User: The target is the tail terminator.

Target sequence: MNKDIFVALCDRLEKEVPSLRWIDEDLGQLNVGNSTRPAVDFPCCLIDIEYSGCRDLTDPCQLVDLKVTLKLAFPYQGESYSKAPEKVREKALDRYAVVSEVHDCLQGWTADEMFSPLSRRSGRPSVMAGGIKTYTLVYNTTFEEYQ

Starting minibinder: SSEEGVKELLIELAARVNKEKTVEGMKAVMMEFVESLAEVLSQTRSERTIRWGEKLSELIARHLLVKNGVSPELADRVVDEVFKKFRRLLAGLR

Computed backbone of the complex, before any changes:
Amino acid sequence: MNKDIFVALCDRLEKEVPSLRWIDEDLGQLNVGNSTRPAVDFPCCLIDIEYSGCRDLTDPCQLVDLKVTLKLAFPYQGESYSKAPEKVREKALDRYAVVSEVHDCLQGWTADEMFSPLSRRSGRPSVMAGGIKTYTLVYNTTFEEYQ
Amino acid sequence: SSEEGVKELLIELAARVNKEKTVEGMKAVMMEFVESLAEVLSQTRSERTIRWGEKLSELIARHLLVKNGVSPELADRVVDEVFKKFRRLLAGLR
């Protein structure tokens, strides 16, 4: 697994999306089985990098396609029924703003041609147990790797 | 897409260069490659994709020359010459 790409993503997000309180590898931190709270600060961005396709170019070089999945997570439990409608809408708009900031700093970004311009392939909102709202963004890119 | 075109051209370049016995043959293959590369990259308006495609192609072309026994100094000169043609061709297509 290429650590330089992971570090570049973390550094980019830290600089460009300062509202993120936690940026980390996705190790399943949000999948808590009991009523325990996840061991992360919110809002968080959990990163998964998958080698989705590898093609031999020449020995020892491969062209590697990457699927980069960002899970953005926000707490929301208990807020909606105790607030005026305009405040509920403001909270939703705050979450959308963070998602937009993440996308804006990543779409087309190459980290000085370390990889091809990142391209978003999907975005999916969801909810998890414990009052956690998530947005899962998937990006594709390509880089060359020597072994 | 233009990115896929770049990747496919690079795979073909590697296969063809590895069959050449002389630096002159390798250079001729690379001169044909940059004609196709310029056409593929002329199809996008993304300057970032163009820079990525050119930089990656320069790196791989140099690697292929050195791997096939060309001295680093000669490989640099060949790559410079080949990619000067590329830049001229791309400018004419845009």

Expert: Every structure and change in binding described here is predicted rather than measured.

User: What does p.Ile11Phe do to the binder?

Expert: It is predicted to stabilize the complex, and this candidate becomes the parent. In helix 1, Ile11 rests against target Arg55 and Leu57. Phenylalanine keeps both and reaches target Leu63, so the larger ring probably covers these strands more fully. Elsewhere, binder His63 gains a hydrogen bond to the target backbone, while binder Glu4 loses a salt bridge.

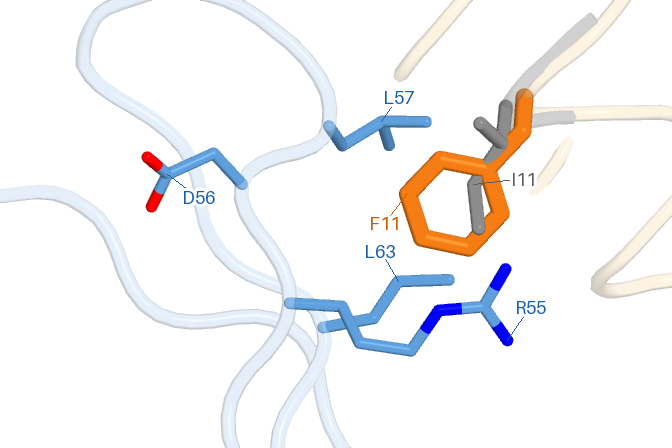
The p.Ile11Phe site, with the old side chain gray, the new one orange and target Arg55, Asp56, Leu57 and Leu63 blue. In every panel, a dashed line is a polar contact in that particular model; the text counts only contacts that most of the models share.

User: How does p.Lys7Arg compare with that parent?

Expert: Predicted binding is greatly reduced. Both side chains touch target Leu63, form a salt bridge with Asp65 and hydrogen-bond to Thr142, so the contacts do not explain the drop. Lys7 stays.

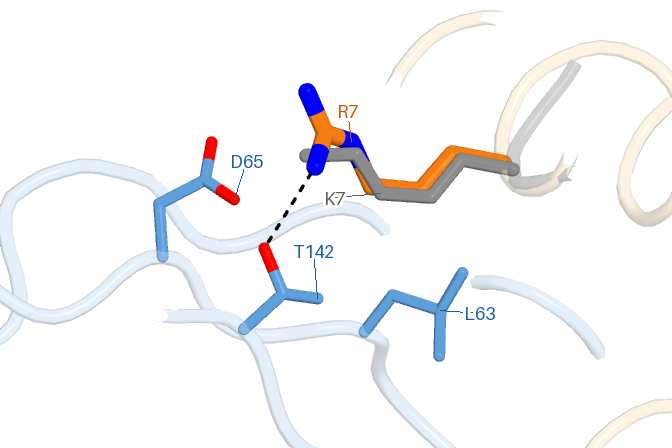
Substitution p.Lys7Arg beside target Leu63, Asp65 and Thr142.

User: And p.Glu3Tyr, a turn earlier in helix 1?

Expert: It is predicted to destabilize the complex strongly and is dropped. Glu3 hydrogen-bonds to target Ser116 and Thr142, whereas tyrosine only lies against Ser116 and Pro117. Binder Lys7 also loses its hydrogen bond. Ring packing seems a poor replacement for this polar network.

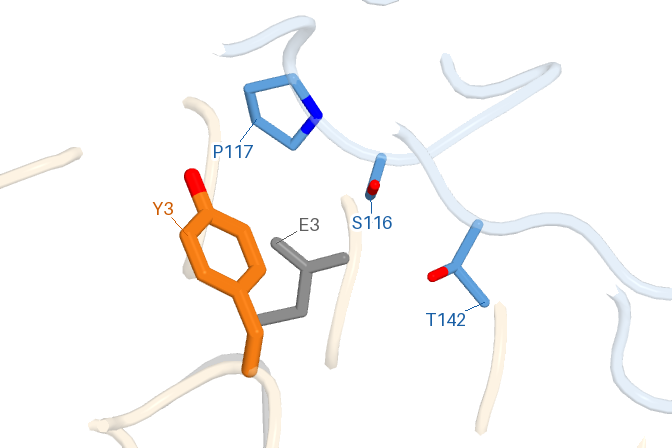
Substitution p.Glu3Tyr with target Ser116, Pro117 and Thr142.

User: What about p.Phe11Gln?

Expert: Predicted binding is much reduced, so Phe11 remains. Glutamine still meets target Arg55 and Leu57 but, like isoleucine, misses Leu63. The salt bridge to Arg55 also passes from binder Glu8 to Glu4. A polar amide probably suits the target's leucines poorly.

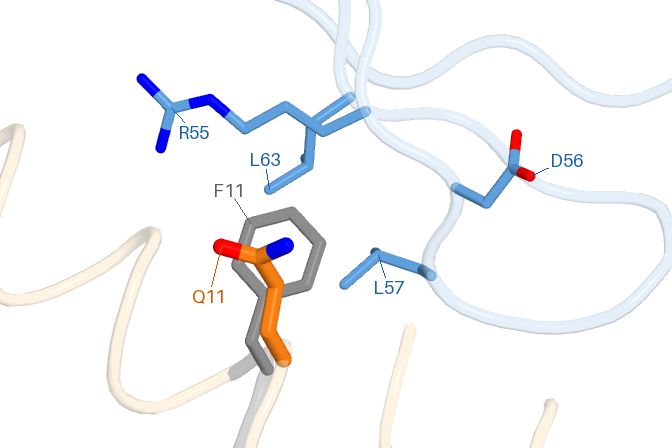
Substitution p.Phe11Gln near target Arg55, Leu57 and Leu63.

User: What happens with p.Arg48Ala and p.His63Tyr together?

Expert: Predicted binding is improved, and both helix 3 substitutions enter the parent. Position 48 gives up a hydrogen bond to the backbone of target Gly108 and touches Pro117 instead. Position 63 leaves target Asp59 and Pro60 to lie against Thr58 and Cys61, keeping Tyr146. Binder Asn18 also gains a hydrogen bond to target Thr58. Better packing may outweigh the lost backbone bonds, but neither substitution can be credited alone.

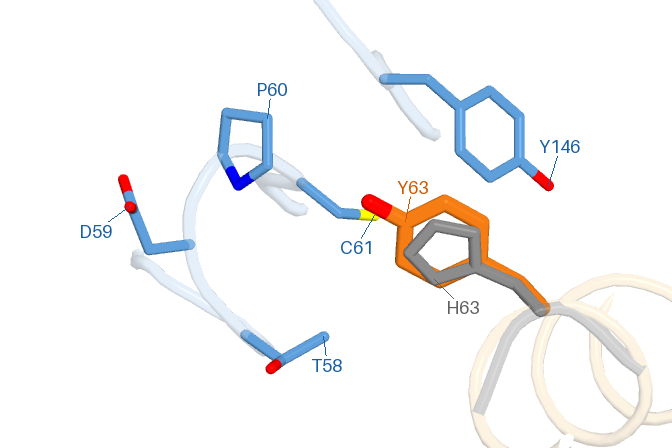
Substitution p.His63Tyr among target Thr58, Asp59, Pro60, Cys61 and Tyr146.

User: How does p.Lys7Ile fare?

Expert: This candidate is predicted to destabilize the complex and is set aside. Isoleucine retains contact with target Leu63 and Thr142 but cannot pair with Asp65 or hydrogen-bond to Thr142. Binder Glu3 loses its hydrogen bonds too, suggesting that lysine's charged tip supports the surrounding network.

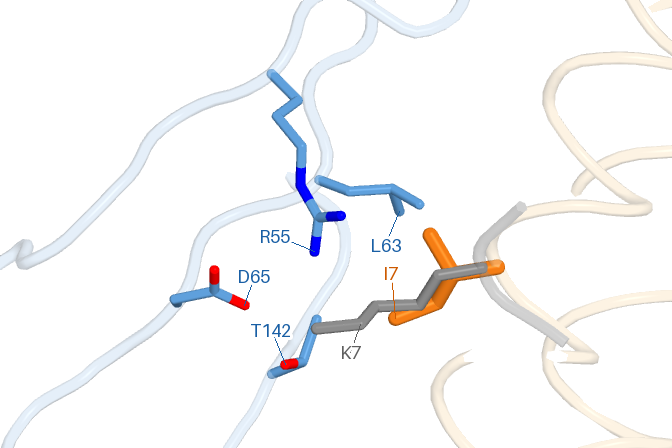
Substitution p.Lys7Ile with target Arg55, Leu63, Asp65 and Thr142.

User: And p.Ala48Gln?

Expert: Predicted binding is essentially unchanged, so the parent keeps alanine. Either residue touches target Pro117, and the longer side chain adds no new partner.

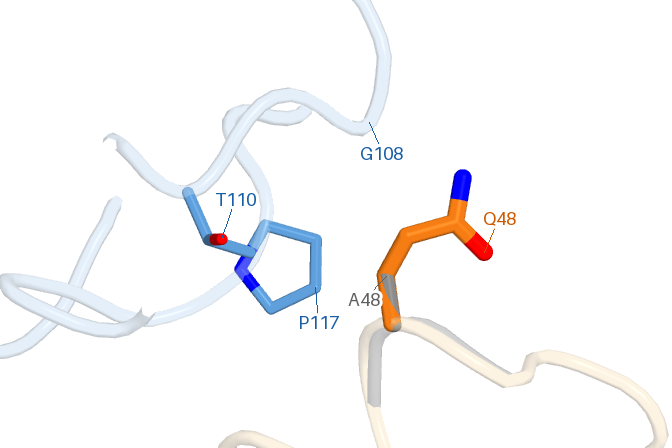
Substitution p.Ala48Gln near target Gly108, Thr110 and Pro117.

User: What comes of combining p.Lys7Asn with p.Trp52Leu?

Expert: Predicted binding is sharply reduced, and neither is kept. In the parent, Lys7 pairs with target Asp65, while Trp52 in helix 3 covers target Phe115, Ser116, Pro117 and Thr142. This candidate cannot be placed reliably on the target, so its contacts are unknown. Shortening both side chains may remove two anchors, though their effects cannot be separated.

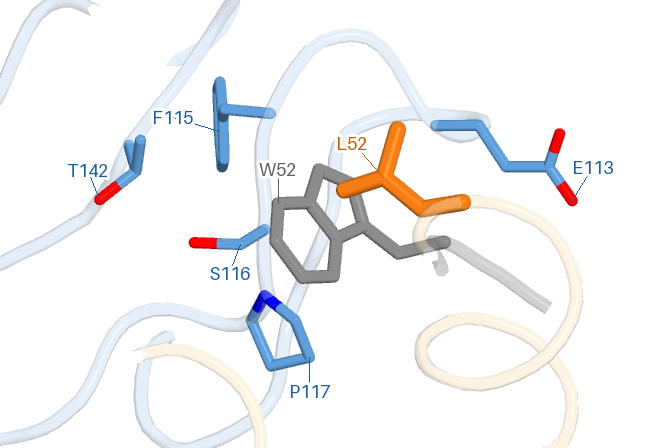
Substitution p.Trp52Leu with target Phe115, Ser116, Pro117 and Thr142.

User: What does p.Trp52Phe do?

Expert: It is predicted to destabilize the complex, so Trp52 stays. The smaller ring holds target Phe115 and Ser116 and picks up Glu113, but loses Pro117 and Thr142. Binder Glu3 also loses its hydrogen bonds. Tryptophan's breadth probably helps it span the target's loop and strand.

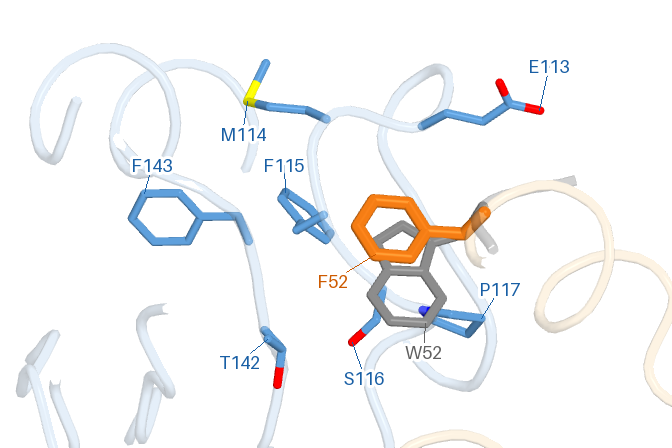
Substitution p.Trp52Phe beside target Glu113, Phe115, Ser116, Pro117 and Thr142.

User: How about p.Ala14Pro with p.Leu64Phe?

Expert: The pair greatly reduces predicted binding and is discarded. Ala14 sits against target Leu57, which proline only grazes, while either residue at binder position 64 meets target Thr58. Binder Glu8 and Asn18 lose their polar links to the target. Proline may distort helix 1, but the bulkier phenylalanine in helix 3 could also contribute.

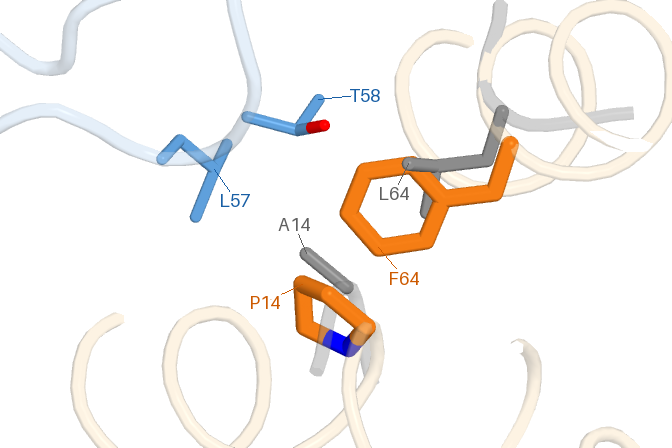
Substitutions p.Ala14Pro and p.Leu64Phe with target Leu57 and Thr58.

User: And p.Ala48Asn?

Expert: Predicted binding stays about the same, and the parent stands. Asparagine trades target Pro117 for contact with Thr110 and a hydrogen bond to the Gly108 backbone. Together with the glutamine result, this suggests a tolerant position.

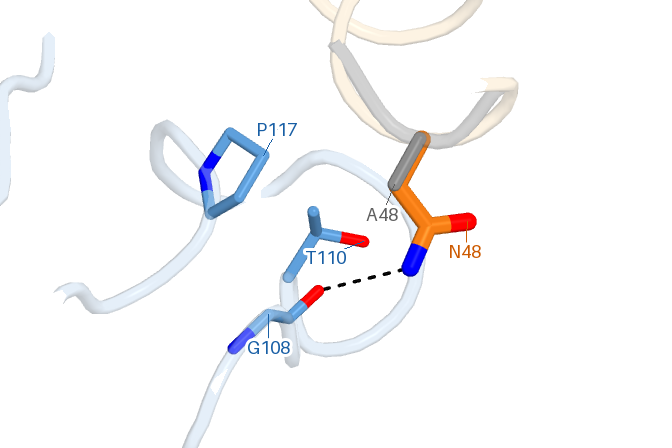
Substitution p.Ala48Asn beside target Gly108, Thr110 and Pro117.

User: What follows from p.Glu3Lys plus p.Leu59Phe?

Expert: Together they are predicted to destabilize the complex severely, and neither carries forward. Lys3 touches target Ser116 without glutamate's hydrogen bonds. In helix 3, Phe59 settles against target Glu144 and Tyr146, which leucine scarcely reaches, but binder Ile60 and Tyr63 lose contact with Tyr146. The charge reversal, competition for that ring, or both could be responsible.

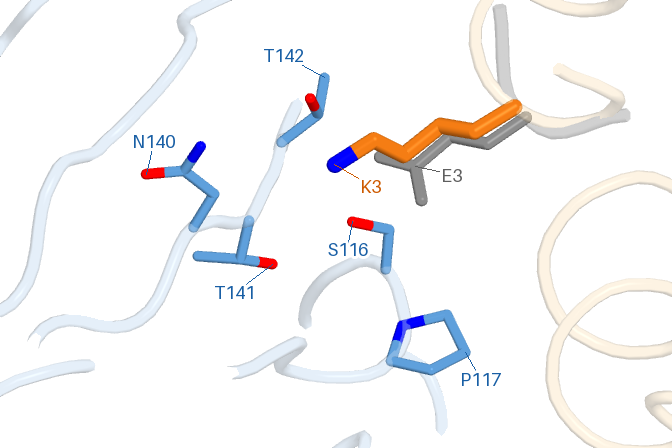
Substitution p.Glu3Lys near target Ser116, Pro117 and Thr142.

User: What about p.Trp52Gln?

Expert: Predicted binding is reduced by a wide margin, so tryptophan remains. The binder shifts, and glutamine hydrogen-bonds to target Arg121 and the backbones of Pro117 and Asn140. These bonds apparently cannot make up for losing the ring's packing and the hydrogen bonds of binder Glu3.

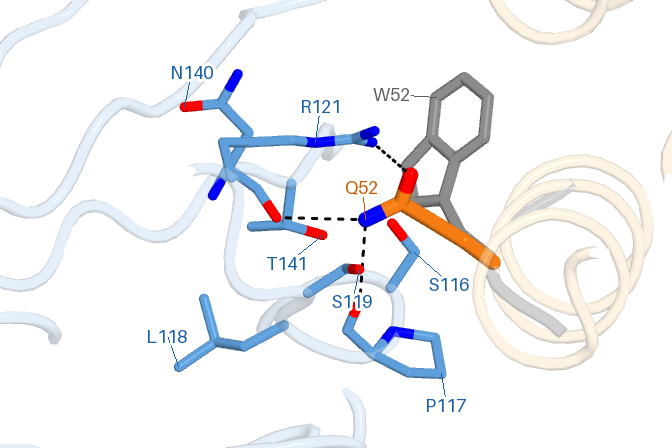
Substitution p.Trp52Gln, with the old binder overlaid on the new pose, near target Pro117, Arg121 and Asn140.

User: How does p.Glu3Met do?

Expert: It reduces predicted binding and is not kept. Methionine only brushes target Ser116 and Pro117, losing the hydrogen bonds to Ser116 and Thr142. As with tyrosine, the missing carboxylate is the likely cost.

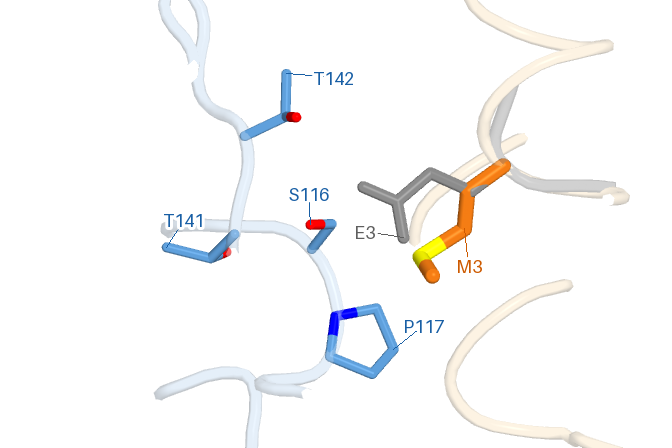
Substitution p.Glu3Met with target Ser116, Pro117 and Thr142.

User: And p.Ala14Leu?

Expert: A large destabilization is predicted, so Ala14 stays. Leucine still contacts target Leu57, but binder Glu8 loses its salt bridge to target Arg55, and binder Asn18 its bond to target Thr58. Despite some new contacts from helix 3, the extra bulk probably disturbs how helix 1 sits.

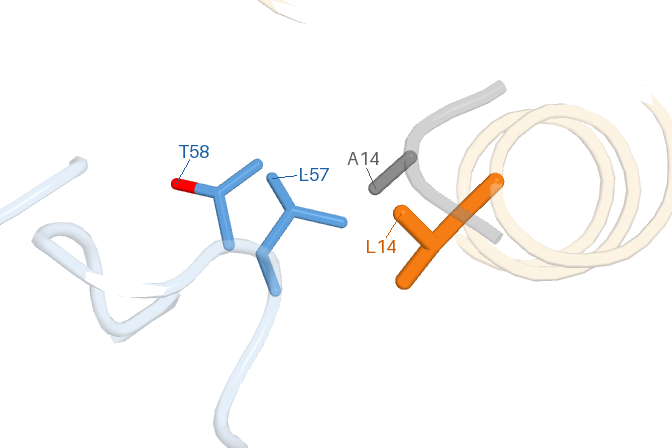
Substitution p.Ala14Leu beside target Leu57 and Thr58.

User: What does p.Leu59Arg do?

Expert: It is predicted to stabilize the complex and joins the parent. Where leucine hardly reaches target Glu144 and Tyr146, arginine forms a salt bridge with Glu144 and a hydrogen bond to the Glu113 backbone. Its length and positive charge appear to suit this acidic patch, although binder Glu3 loses its bond to target Thr142.

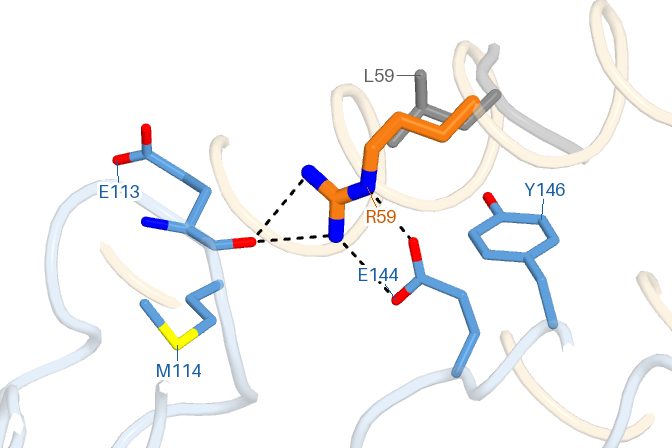
Substitution p.Leu59Arg among target Glu113, Met114, Glu144 and Tyr146.

User: Which candidate ranks highest overall?

Expert: The one carrying p.Ile11Phe, p.Arg48Ala, p.Leu59Arg and p.His63Tyr. Its predicted binding is greatly improved over the start, and its interface is modelled with confidence.

Final sequence: SSEEGVKELLFELAARVNKEKTVEGMKAVMMEFVESLAEVLSQTRSEATIRWGEKLSERIARYLLVKNGVSPELADRVVDEVFKKFRRLLAGLR

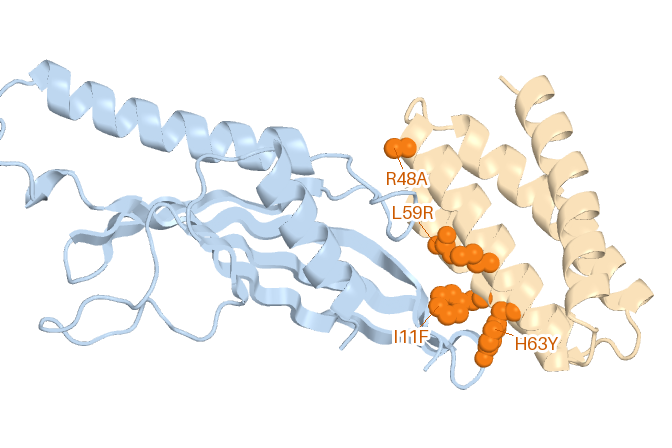
The final complex, with the target pale blue, the binder pale orange and side chains that differ from the start as orange spheres.

User: What does this target want from a binder?

Expert: On helix 1, the predictions favor an aromatic Phe11 over target Leu57 and Leu63, with a small Ala14 alongside. They also favor Glu3 hydrogen-bonding to target Ser116, and Lys7 pairing with target Asp65, where even arginine is a poor substitute.

On helix 3, they favor the broad Trp52 ring across target Phe115 to Pro117 and Thr142, and a long, positive Arg59 toward target Glu144. Tyr63 fits against target Thr58, Cys61 and Tyr146, though its benefit is seen only together with Ala48. Binder position 48 accepts alanine, glutamine or asparagine about equally.

The predictions argue against removing the carboxylate at binder position 3, replacing lysine at 7, putting a polar amide at 11, adding bulk at 14 or shrinking the ring at 52.